Side-chain changes in a minibinder against non-symbiotic hemoglobin 2

The target was non-symbiotic hemoglobin 2 from Brachionus plicatilis.

Target sequence: MGSCSSTDLIDKHDQNSLLSTSDIILLRNSWREIVHQGQEKFAVEFMVRLFTIYPNFKHLWWFLKDVNTEENLRNNSQVLVHGQKMFDAIDKSIYSLEDINSCCFALINLGRIHFKIGVREEHFKLTLNLKPIYEVLTMTLADGLGENFDNKTKNCWKKFLTFIECQMKIGFEKN

Starting binder sequence: MEKIYTVEVEHKGKTYTLELTEDQVELFAKAIENDDLSKPSYIFYFLAKNNGFKELLDDAKEPFEQVIEKVKEIVK

Co-folded model of the target and the binder:
């Protein structure tokens, strides 16, 4: 239990200390602007970019095996559905940060679900390592925010995704 | 007490045995009911990968559809 795979689940207060009140404000302001510009649009572009830069993620979805162009990915209904679900989860997580216990519980449960699906430690790089997600997401956020996506805001997103990854790993490891 | 469901899949003249946990069956079936292929594909991927059944992943459509039908029978 513990943050980043070593912190006790009960010690959720330490997890929240990685995201200051000002970090949460920056996170929410940048996210609100993305939602205002069109959450669905950015969700699709995120997924297209993810599969283009990291094509190994397509191995998880057999129906994408022969979908190799950005145009065909963008037009795939399952790419849209999954991108929306991911962006909905981000939205819910961002607006639950004041209720840190509930947020942690939901993310720990998401980690448990990965274990129930069949993910094991040898698959961590493909499934529970959020570095590819962070890289592609920050490219996508930068497209929408332009000059307002400064280094301070980008660091808030890094902290946020690190928090998510740690909670998911706790849930995964507790099985 | 975790129940295991045995699903046999025929592919290119060979029979492959997949063992699904109760959690996998439930997650698979619920996702299919909601027209979500991502989670079922994810489950199928790890069932095949963890058993070394590379041939199921190389040409997955027909084997995957067989698993859908078997899961539907299990939850019927």
């Amino acid at each position: 239990m513990g943050s980043c795979s070593s912190t006790d689940l009960i010690d959720k207060h330490d997890q929240n200390s990685l995201l200051s009140t000002s970090d949460i404000i920056l996170l929410r302001n940048s996210w609100r602007e993305i939602v205002h510009q069109g959450q669905e649009k950015f969700a699709v572009e995120f997924m297209v970019r993810l599969f283009t830069i990291y094509p190994n993620f397509k191995h998880l979805w057999w129906f994408l095996k022969d979908v190799n162009t950005e145009e065909n990915l963008r037009n795939n209904s399952q790419v849209l559905v999954h991108g929306q679900k991911m962006f909905d989860a981000i939205d819910k997580s961002i607006y639950s940060l004041e209720d840190i216990n509930s947020c942690c519980f939901a993310l720990i449960n998401l980690g448990r679900i990965h274990f129930k699906i069949g993910v094991r430690e040898e698959h961590f790089k493909l499934t529970l390592n959020l570095k590819p997600i962070y890289e592609v997401l920050t490219m996508t956020l930068a497209d929408g925010l332009g000059e307002n996506f400064d280094n301070k805001t980008k660091n808030c997103w890094k902290k946020f995704l690190t928090f998510i990854e740690c909670q998911m790993k706790i849930g995964f490891e507790k099985n | 007490m975790e129940k295991i469901y045995t699903v046999e899949v025929e592919h290119k003249g060979k029979t492959y045995t997949l063992e699904l946990t109760e959690d996998q069956v439930e997650l698979f079936a619920k996702a299919i009911e909601n027209d979500d292929l991502s989670k079922p594909s994810y489950i199928f991927y790890f069932l095949a990968k963890n058993n070394g059944f590379k041939e199921l992943l190389d040409d997955a459509k027909e084997p995957f559809e067989q698993v859908i039908e078997k899961v539907k029978e299990i939850v019927k």

All structures and effects on binding described here were inferred by computation, and none was measured.

The first variant made the change Q24E in the binder's first helix, where Gln24 lay against target Ile117 and hydrogen-bonded to its backbone. It was a poorer predicted binder, so the starting design remained the baseline. No reliable bound arrangement emerged. Glutamate lacks glutamine's amide NH2, so it probably could not donate that hydrogen bond.

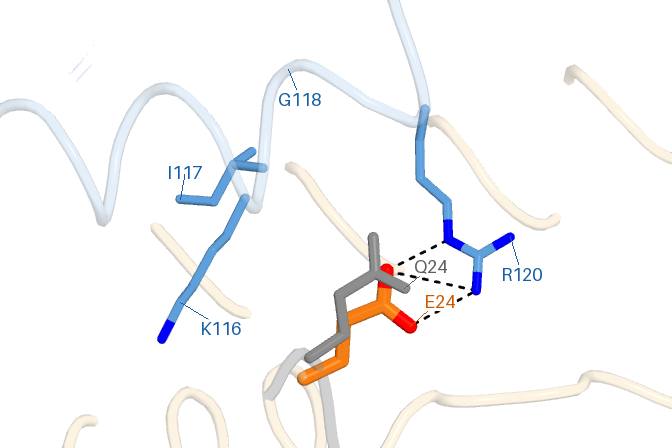
Q24E beside target Lys116, Ile117, Gly118 and Arg120, with the old side chain gray, the new one orange and target residues blue. These views use one predicted model apiece and draw its polar contacts as dashes; the discussion ignores those that don't recur across predictions.

K49L replaced a lysine in the binder's second helix that only grazed target His123. The change was computed to be favorable and entered the baseline. Leu49 touched His123 just as lightly, and binder Lys39 eased away from target Ile117. These contacts did not explain the gain.

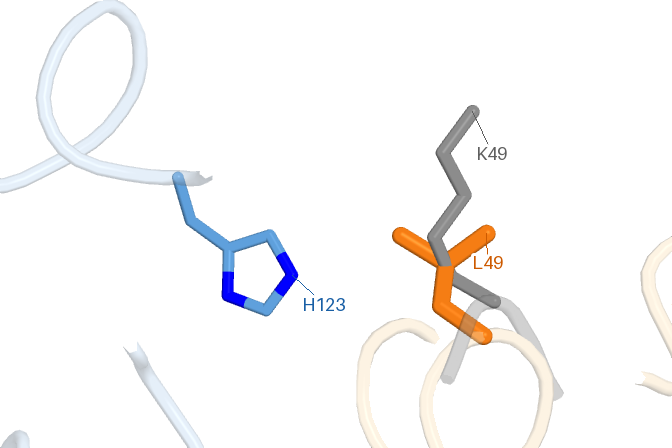
K49L next to target His123.

Q24D again altered the glutamine that bonded to the backbone of target Ile117. It underperformed the baseline in silico by a wide margin, and the complex could not be modelled with confidence. Aspartate is both shorter and unable to donate the bond, which may have cost the binder this anchor.

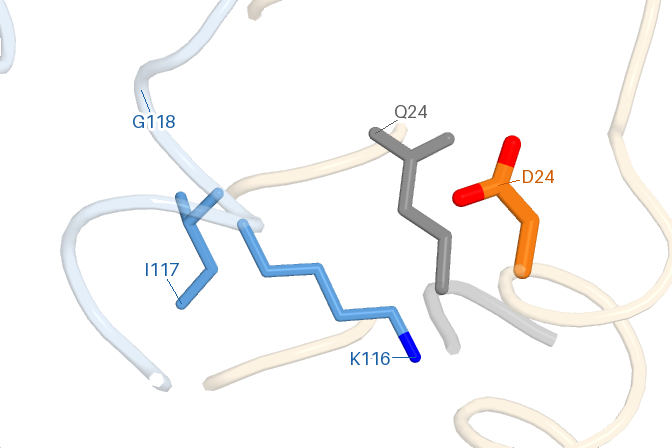
Q24D with target Lys116, Ile117 and Gly118.

L37I/I43P changed the second helix, where binder Leu37 contacted target Phe63 and Gln78, bonding to the latter through its own backbone, and binder Ile43 rested on target Ile117. The pair was predicted to be very harmful. No dependable placement was found. Proline may have disrupted the helix, although its effect was not separated from that of the isoleucine.

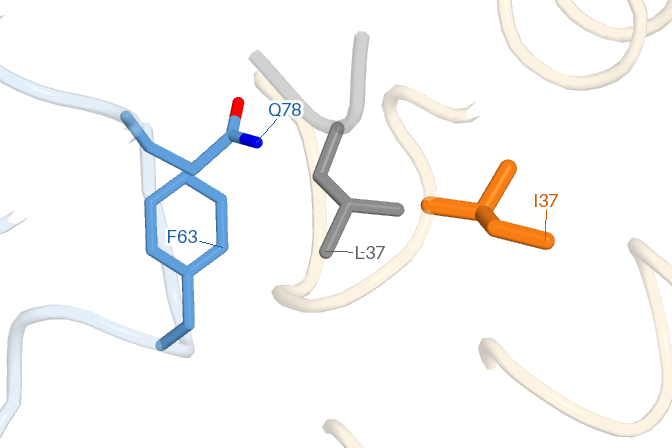
L37I near target Phe63 and Gln78, with the variant laid onto the earlier design's pose.

S41D replaced a second-helix serine that hydrogen-bonded to the backbone of target Leu60 and Trp62 and nestled against Trp61 and Phe63. It was computed to be unfavorable. Asp41 touched target Trp62 and Phe63 and bonded to Trp62 through its own backbone. Despite new contacts elsewhere, binder Leu37 lost its packing and binder Ser38 lost its backbone bond to target Trp61. A larger, charged group probably fitted poorly among these aromatic residues.

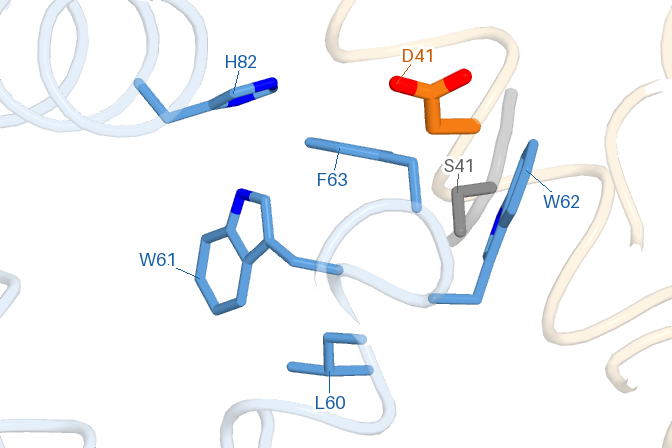
S41D among target Leu60, Trp61, Trp62, Phe63 and His82.

Q24D/L37V/Y42F combined changes at binder Gln24, bonded to target Ile117, and binder Leu37, against target Phe63 and Gln78, with one at second-helix Tyr42, which contacted target Leu60, His114, Ile117 and Thr127. The variant was a far poorer predicted binder, with no trustworthy bound structure. Q24D had done the same alone, so little could be learned about the other changes.

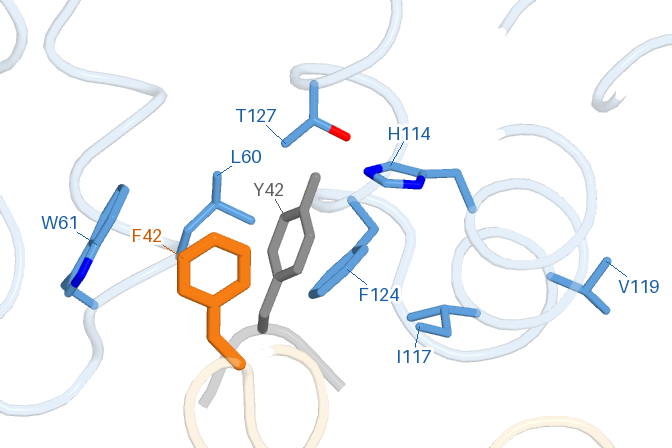
Y42F with target residues including Leu60, His114, Ile117 and Thr127.

K39E reversed the charge of a second-helix lysine that only brushed target Ile117. It underperformed in silico. Glu39 formed a salt bridge with target Lys85 and leaned on Ile117, while binder Ser38 gained a hydrogen bond to target His82. The added contacts did not account for the decline, though repulsion from binder Asp35 and Asp36 was one possibility.

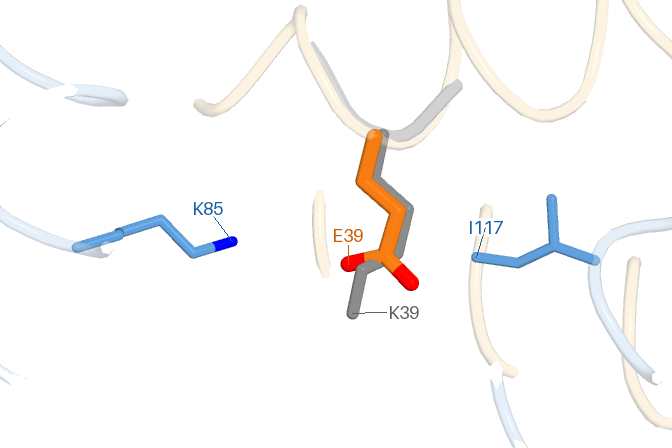
K39E with target Lys85 and Ile117.

S41T/N50T put threonine in place of binder Ser41, which met target residues Leu60 to Phe63, and second-helix Asn50, which bonded to the backbone of target Gly118. Together they were predicted to be harmful. Thr50 lost that bond, and Thr41 rearranged much as Asp41 had, with the same losses at binder Leu37 and Ser38. The resemblance suggested limited room at position 41, but either change could have contributed.

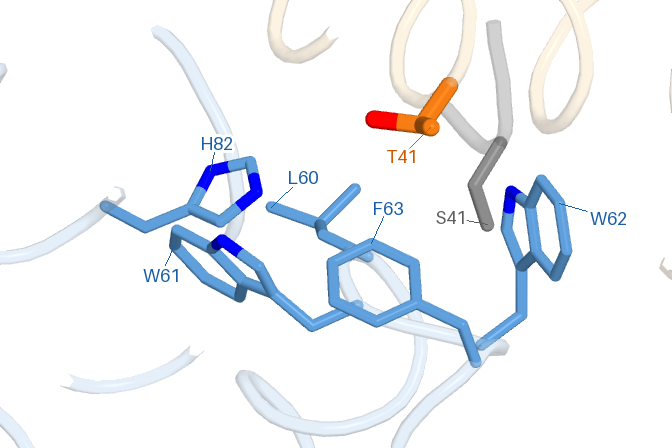
S41T beside target Leu60, Trp61, Trp62, Phe63 and His82.

F46V replaced a second-helix phenylalanine lying among target Leu60, Gly118, Val119, His123 and Thr127. It was computed to be strongly unfavorable. Val46 reached only target Gly118 and Phe124, and binder Ser38 and Asn50 lost their hydrogen bonds to target Trp61 and Gly118, respectively. Valine was probably too small to span the surface that the ring had covered.

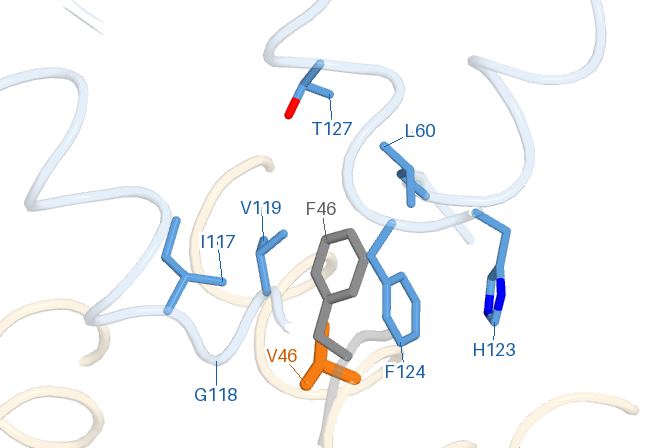
F46V with target residues including Leu60, Gly118, His123 and Phe124.

D36T/S41Y/F46N changed the binder's loop residue Asp36, salt-bridged to target Lys85, along with binder Ser41, beside target Trp61 and Phe63, and binder Phe46, between target Leu60 and His123. This variant greatly underperformed in silico, and its position on the target was uncertain. A lost charge, crowding at position 41 and a polar group in a largely nonpolar site were all plausible causes.

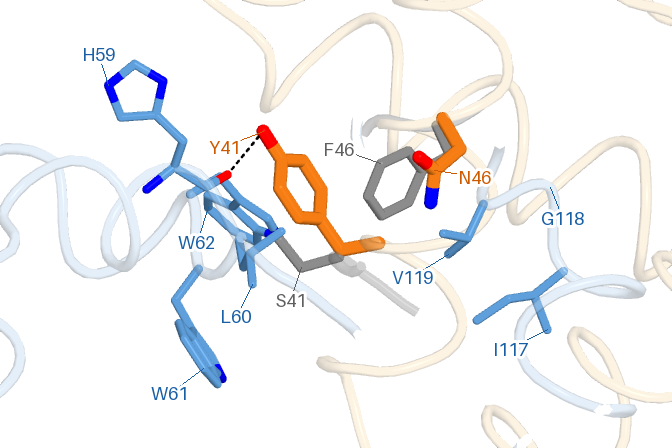
F46N and S41Y near target His59 to Trp62 and Ile117 to Val119.

Q24L/S38V made nonpolar substitutions for binder Gln24, bonded to target Ile117, and second-helix Ser38, which touched target Trp61 and bonded to it through its own backbone. The result was a poorer predicted binder. Leu24 lay against target Ile117 and Val38 against target Trp61 and His82, but neither kept its hydrogen bond. Binder Ser41 also lost its bonds to the target backbone. These losses may have outweighed gains such as a salt bridge from binder Asp23 to target Lys116.

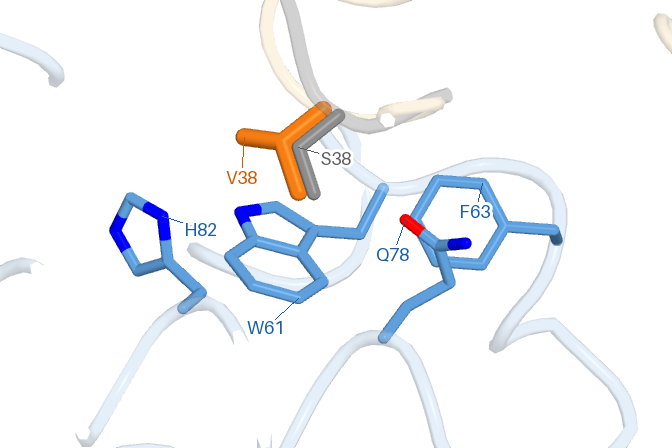
S38V with target Trp61, Phe63, Gln78 and His82.

D35S/I43S/F64V altered the binder's loop residue Asp35, whose backbone bonded to target Gln78, its Ile43, on target Ile117, and its fourth-helix Phe64, on target Trp62. The combination was predicted to be very harmful and gave no convincing complex. Removing hydrophobic surface at separate sites may have been responsible, but no single change could be blamed.

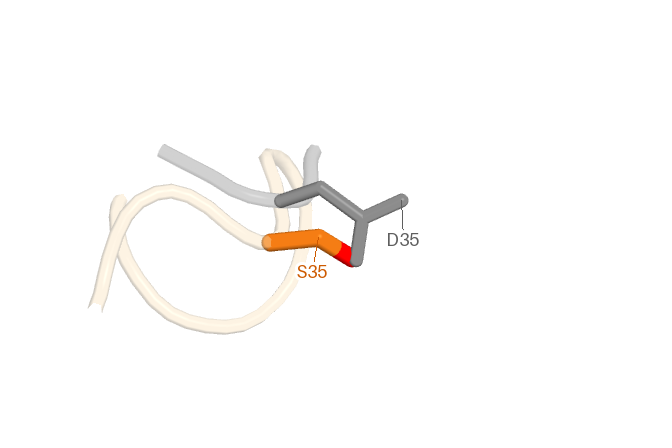
D35S with the variant laid onto the earlier design's pose and no target residue close enough to draw.

D36S/F46W replaced binder Asp36, the partner of target Lys85, and binder Phe46, whose ring reached from target Leu60 to His123 and Thr127. It was a far poorer predicted binder and could not be placed reliably. Tryptophan may have been too bulky, or the missing salt bridge may have mattered.

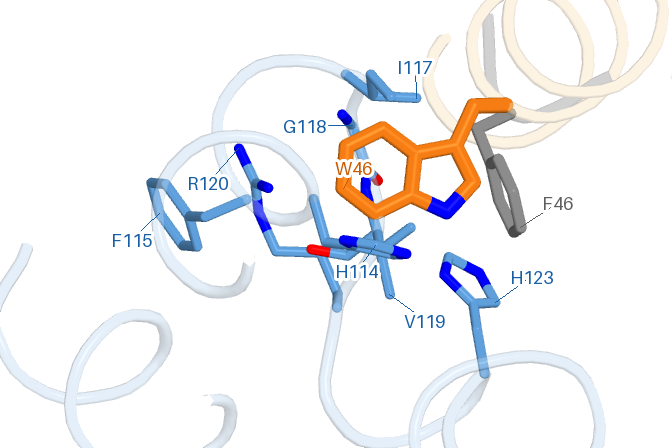
F46W laid onto the earlier design's pose, near target residues including His114, Ile117, Val119 and His123.

F64Y added a hydroxyl to the fourth-helix ring that rested on target Trp62. It outperformed the baseline in silico and was carried forward with K49L. Tyr64 stayed on Trp62, binder Leu27 reached target Ile117, and binder Ser38 gained a hydrogen bond to target His82 while losing its packing against Trp61. Binder Ser41 exchanged its bonds to the target backbone for a different bond to Trp62. The hydroxyl had no evident target partner, so the benefit may have come from a small shift in seating.

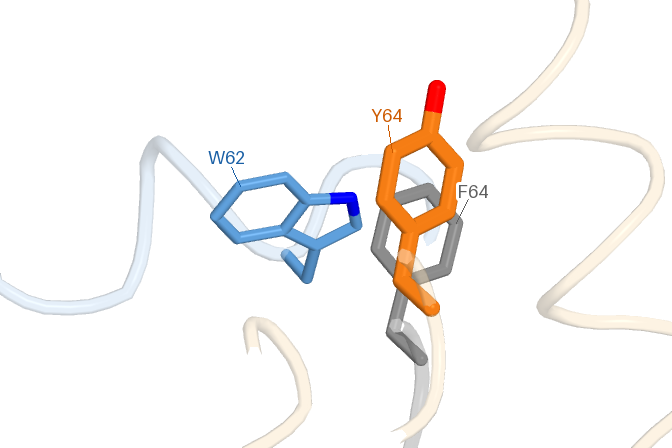
F64Y against target Trp62.

E2Q/K39Q/A48V changed the binder's loop residue Glu2 and its second-helix Lys39 and Ala48, none of which consistently touched the target in this baseline. The set was predicted to be helpful, and all three were kept. Only Gln39 approached the target, brushing Lys85. The contacts offered no clear explanation, and the credit could not be divided.

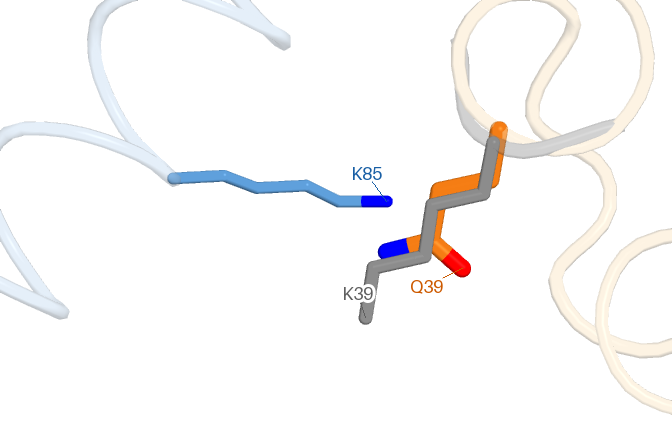
K39Q near target Lys85.

F46I put a branched aliphatic side chain in place of binder Phe46, which now contacted target Leu60, Ile117, Gly118, Val119, His123 and Thr127. It was computed to be unfavorable. Ile46 kept the other contacts but lost Leu60 and Thr127. Binder Ser38 lost its bond to target Trp61, and the salt bridge with target Lys85 passed from binder Asp36 to Asp35. Like valine, isoleucine apparently lacked the ring's reach.

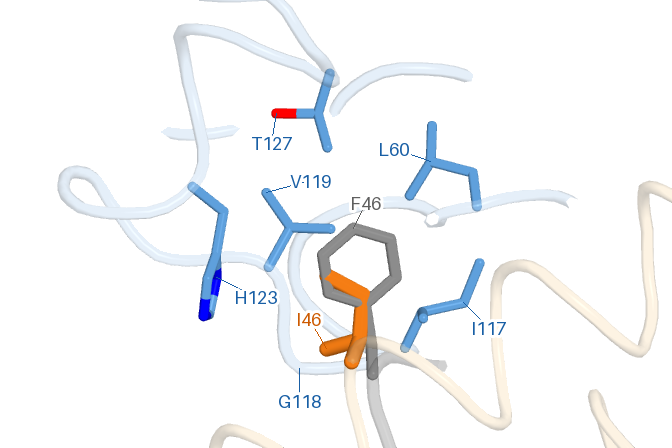
F46I among target Leu60, Ile117, Gly118, Val119, His123 and Thr127.

K61M replaced a fourth-helix lysine that lay along target Trp62. The variant underperformed severely in silico. Met61 touched target Trp62 and Phe63, and binder Phe44 and Leu57 also closed on Trp62. However, binder Ser38 lost its bond to target Trp61, and binder Ser41 lost both its packing there and its bond to target Trp62. The extra hydrophobic contact may have drawn this target segment away from the serines.

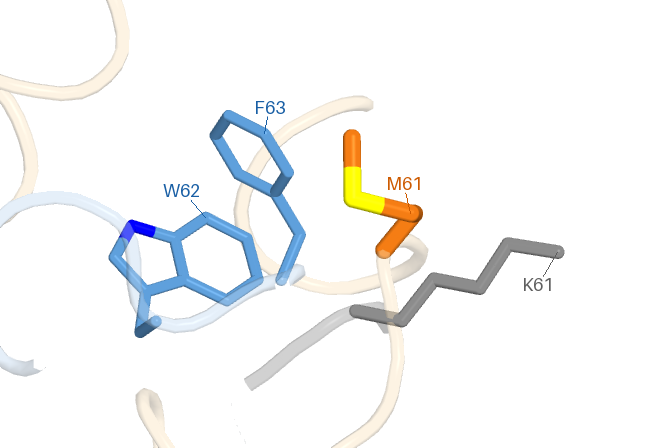
K61M with target Trp62 and Phe63.

P40S/L47A changed second-helix Pro40, which had no persistent target contact, and Leu47, which skimmed target Ile117. It was a better predicted binder and became the baseline. Neither new residue steadily touched the target, so any explanation was indirect, perhaps a better-seated second helix.

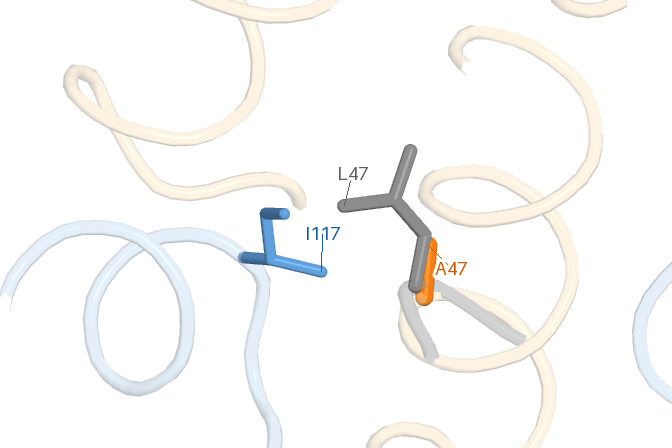
L47A near target Ile117.

That variant was the best overall. It carried E2Q/K39Q/P40S/L47A/A48V/K49L/F64Y and was a far better predicted binder than the starting design, with a confidently modelled interface.

Final binder sequence: MQKIYTVEVEHKGKTYTLELTEDQVELFAKAIENDDLSQSSYIFYFAVLNNGFKELLDDAKEPYEQVIEKVKEIVK

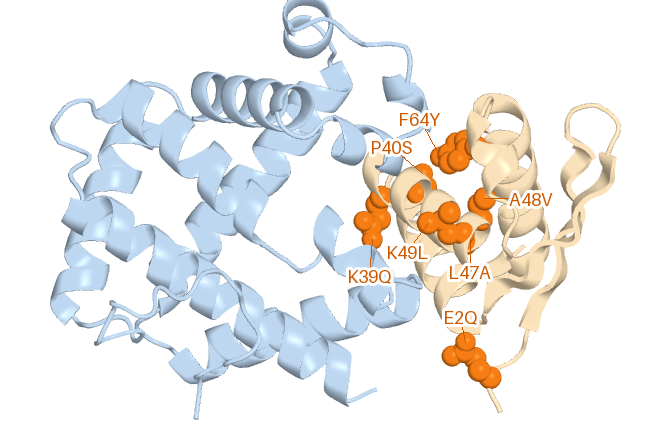
The whole final complex, with the target pale blue, the binder pale orange and side chains that differ from the start as orange spheres.

The predictions favored a binder whose second helix bridged the target's Leu60 to Phe63 segment and its surface around Ile117 and His123. On the binder, phenylalanine at position 46 spanned these regions better than valine or isoleucine. Small, hydrogen-bonding serine was preferred at 41 and, less certainly, at 38, and glutamine at 24 supplied a likely donor to the backbone of target Ile117. Against target Trp62, tyrosine was favored at binder position 64 and lysine at 61. Binder Asp36 paired with target Lys85, Leu37 and Ile43 supplied hydrophobic contact, and Tyr42 hydrogen-bonded to target His114, although these positions were only changed in combinations.

The predictions argued against acidic residues at binder positions 24, 39 and 41, smaller aliphatic residues at 46 and methionine at 61. Added contacts did not ensure a gain, and several poorer variants shared the loss of the backbone bond from binder Ser38 to target Trp61. The favored changes left the central side chains in place, adjusting residues with little or no target contact or making a conservative aromatic exchange.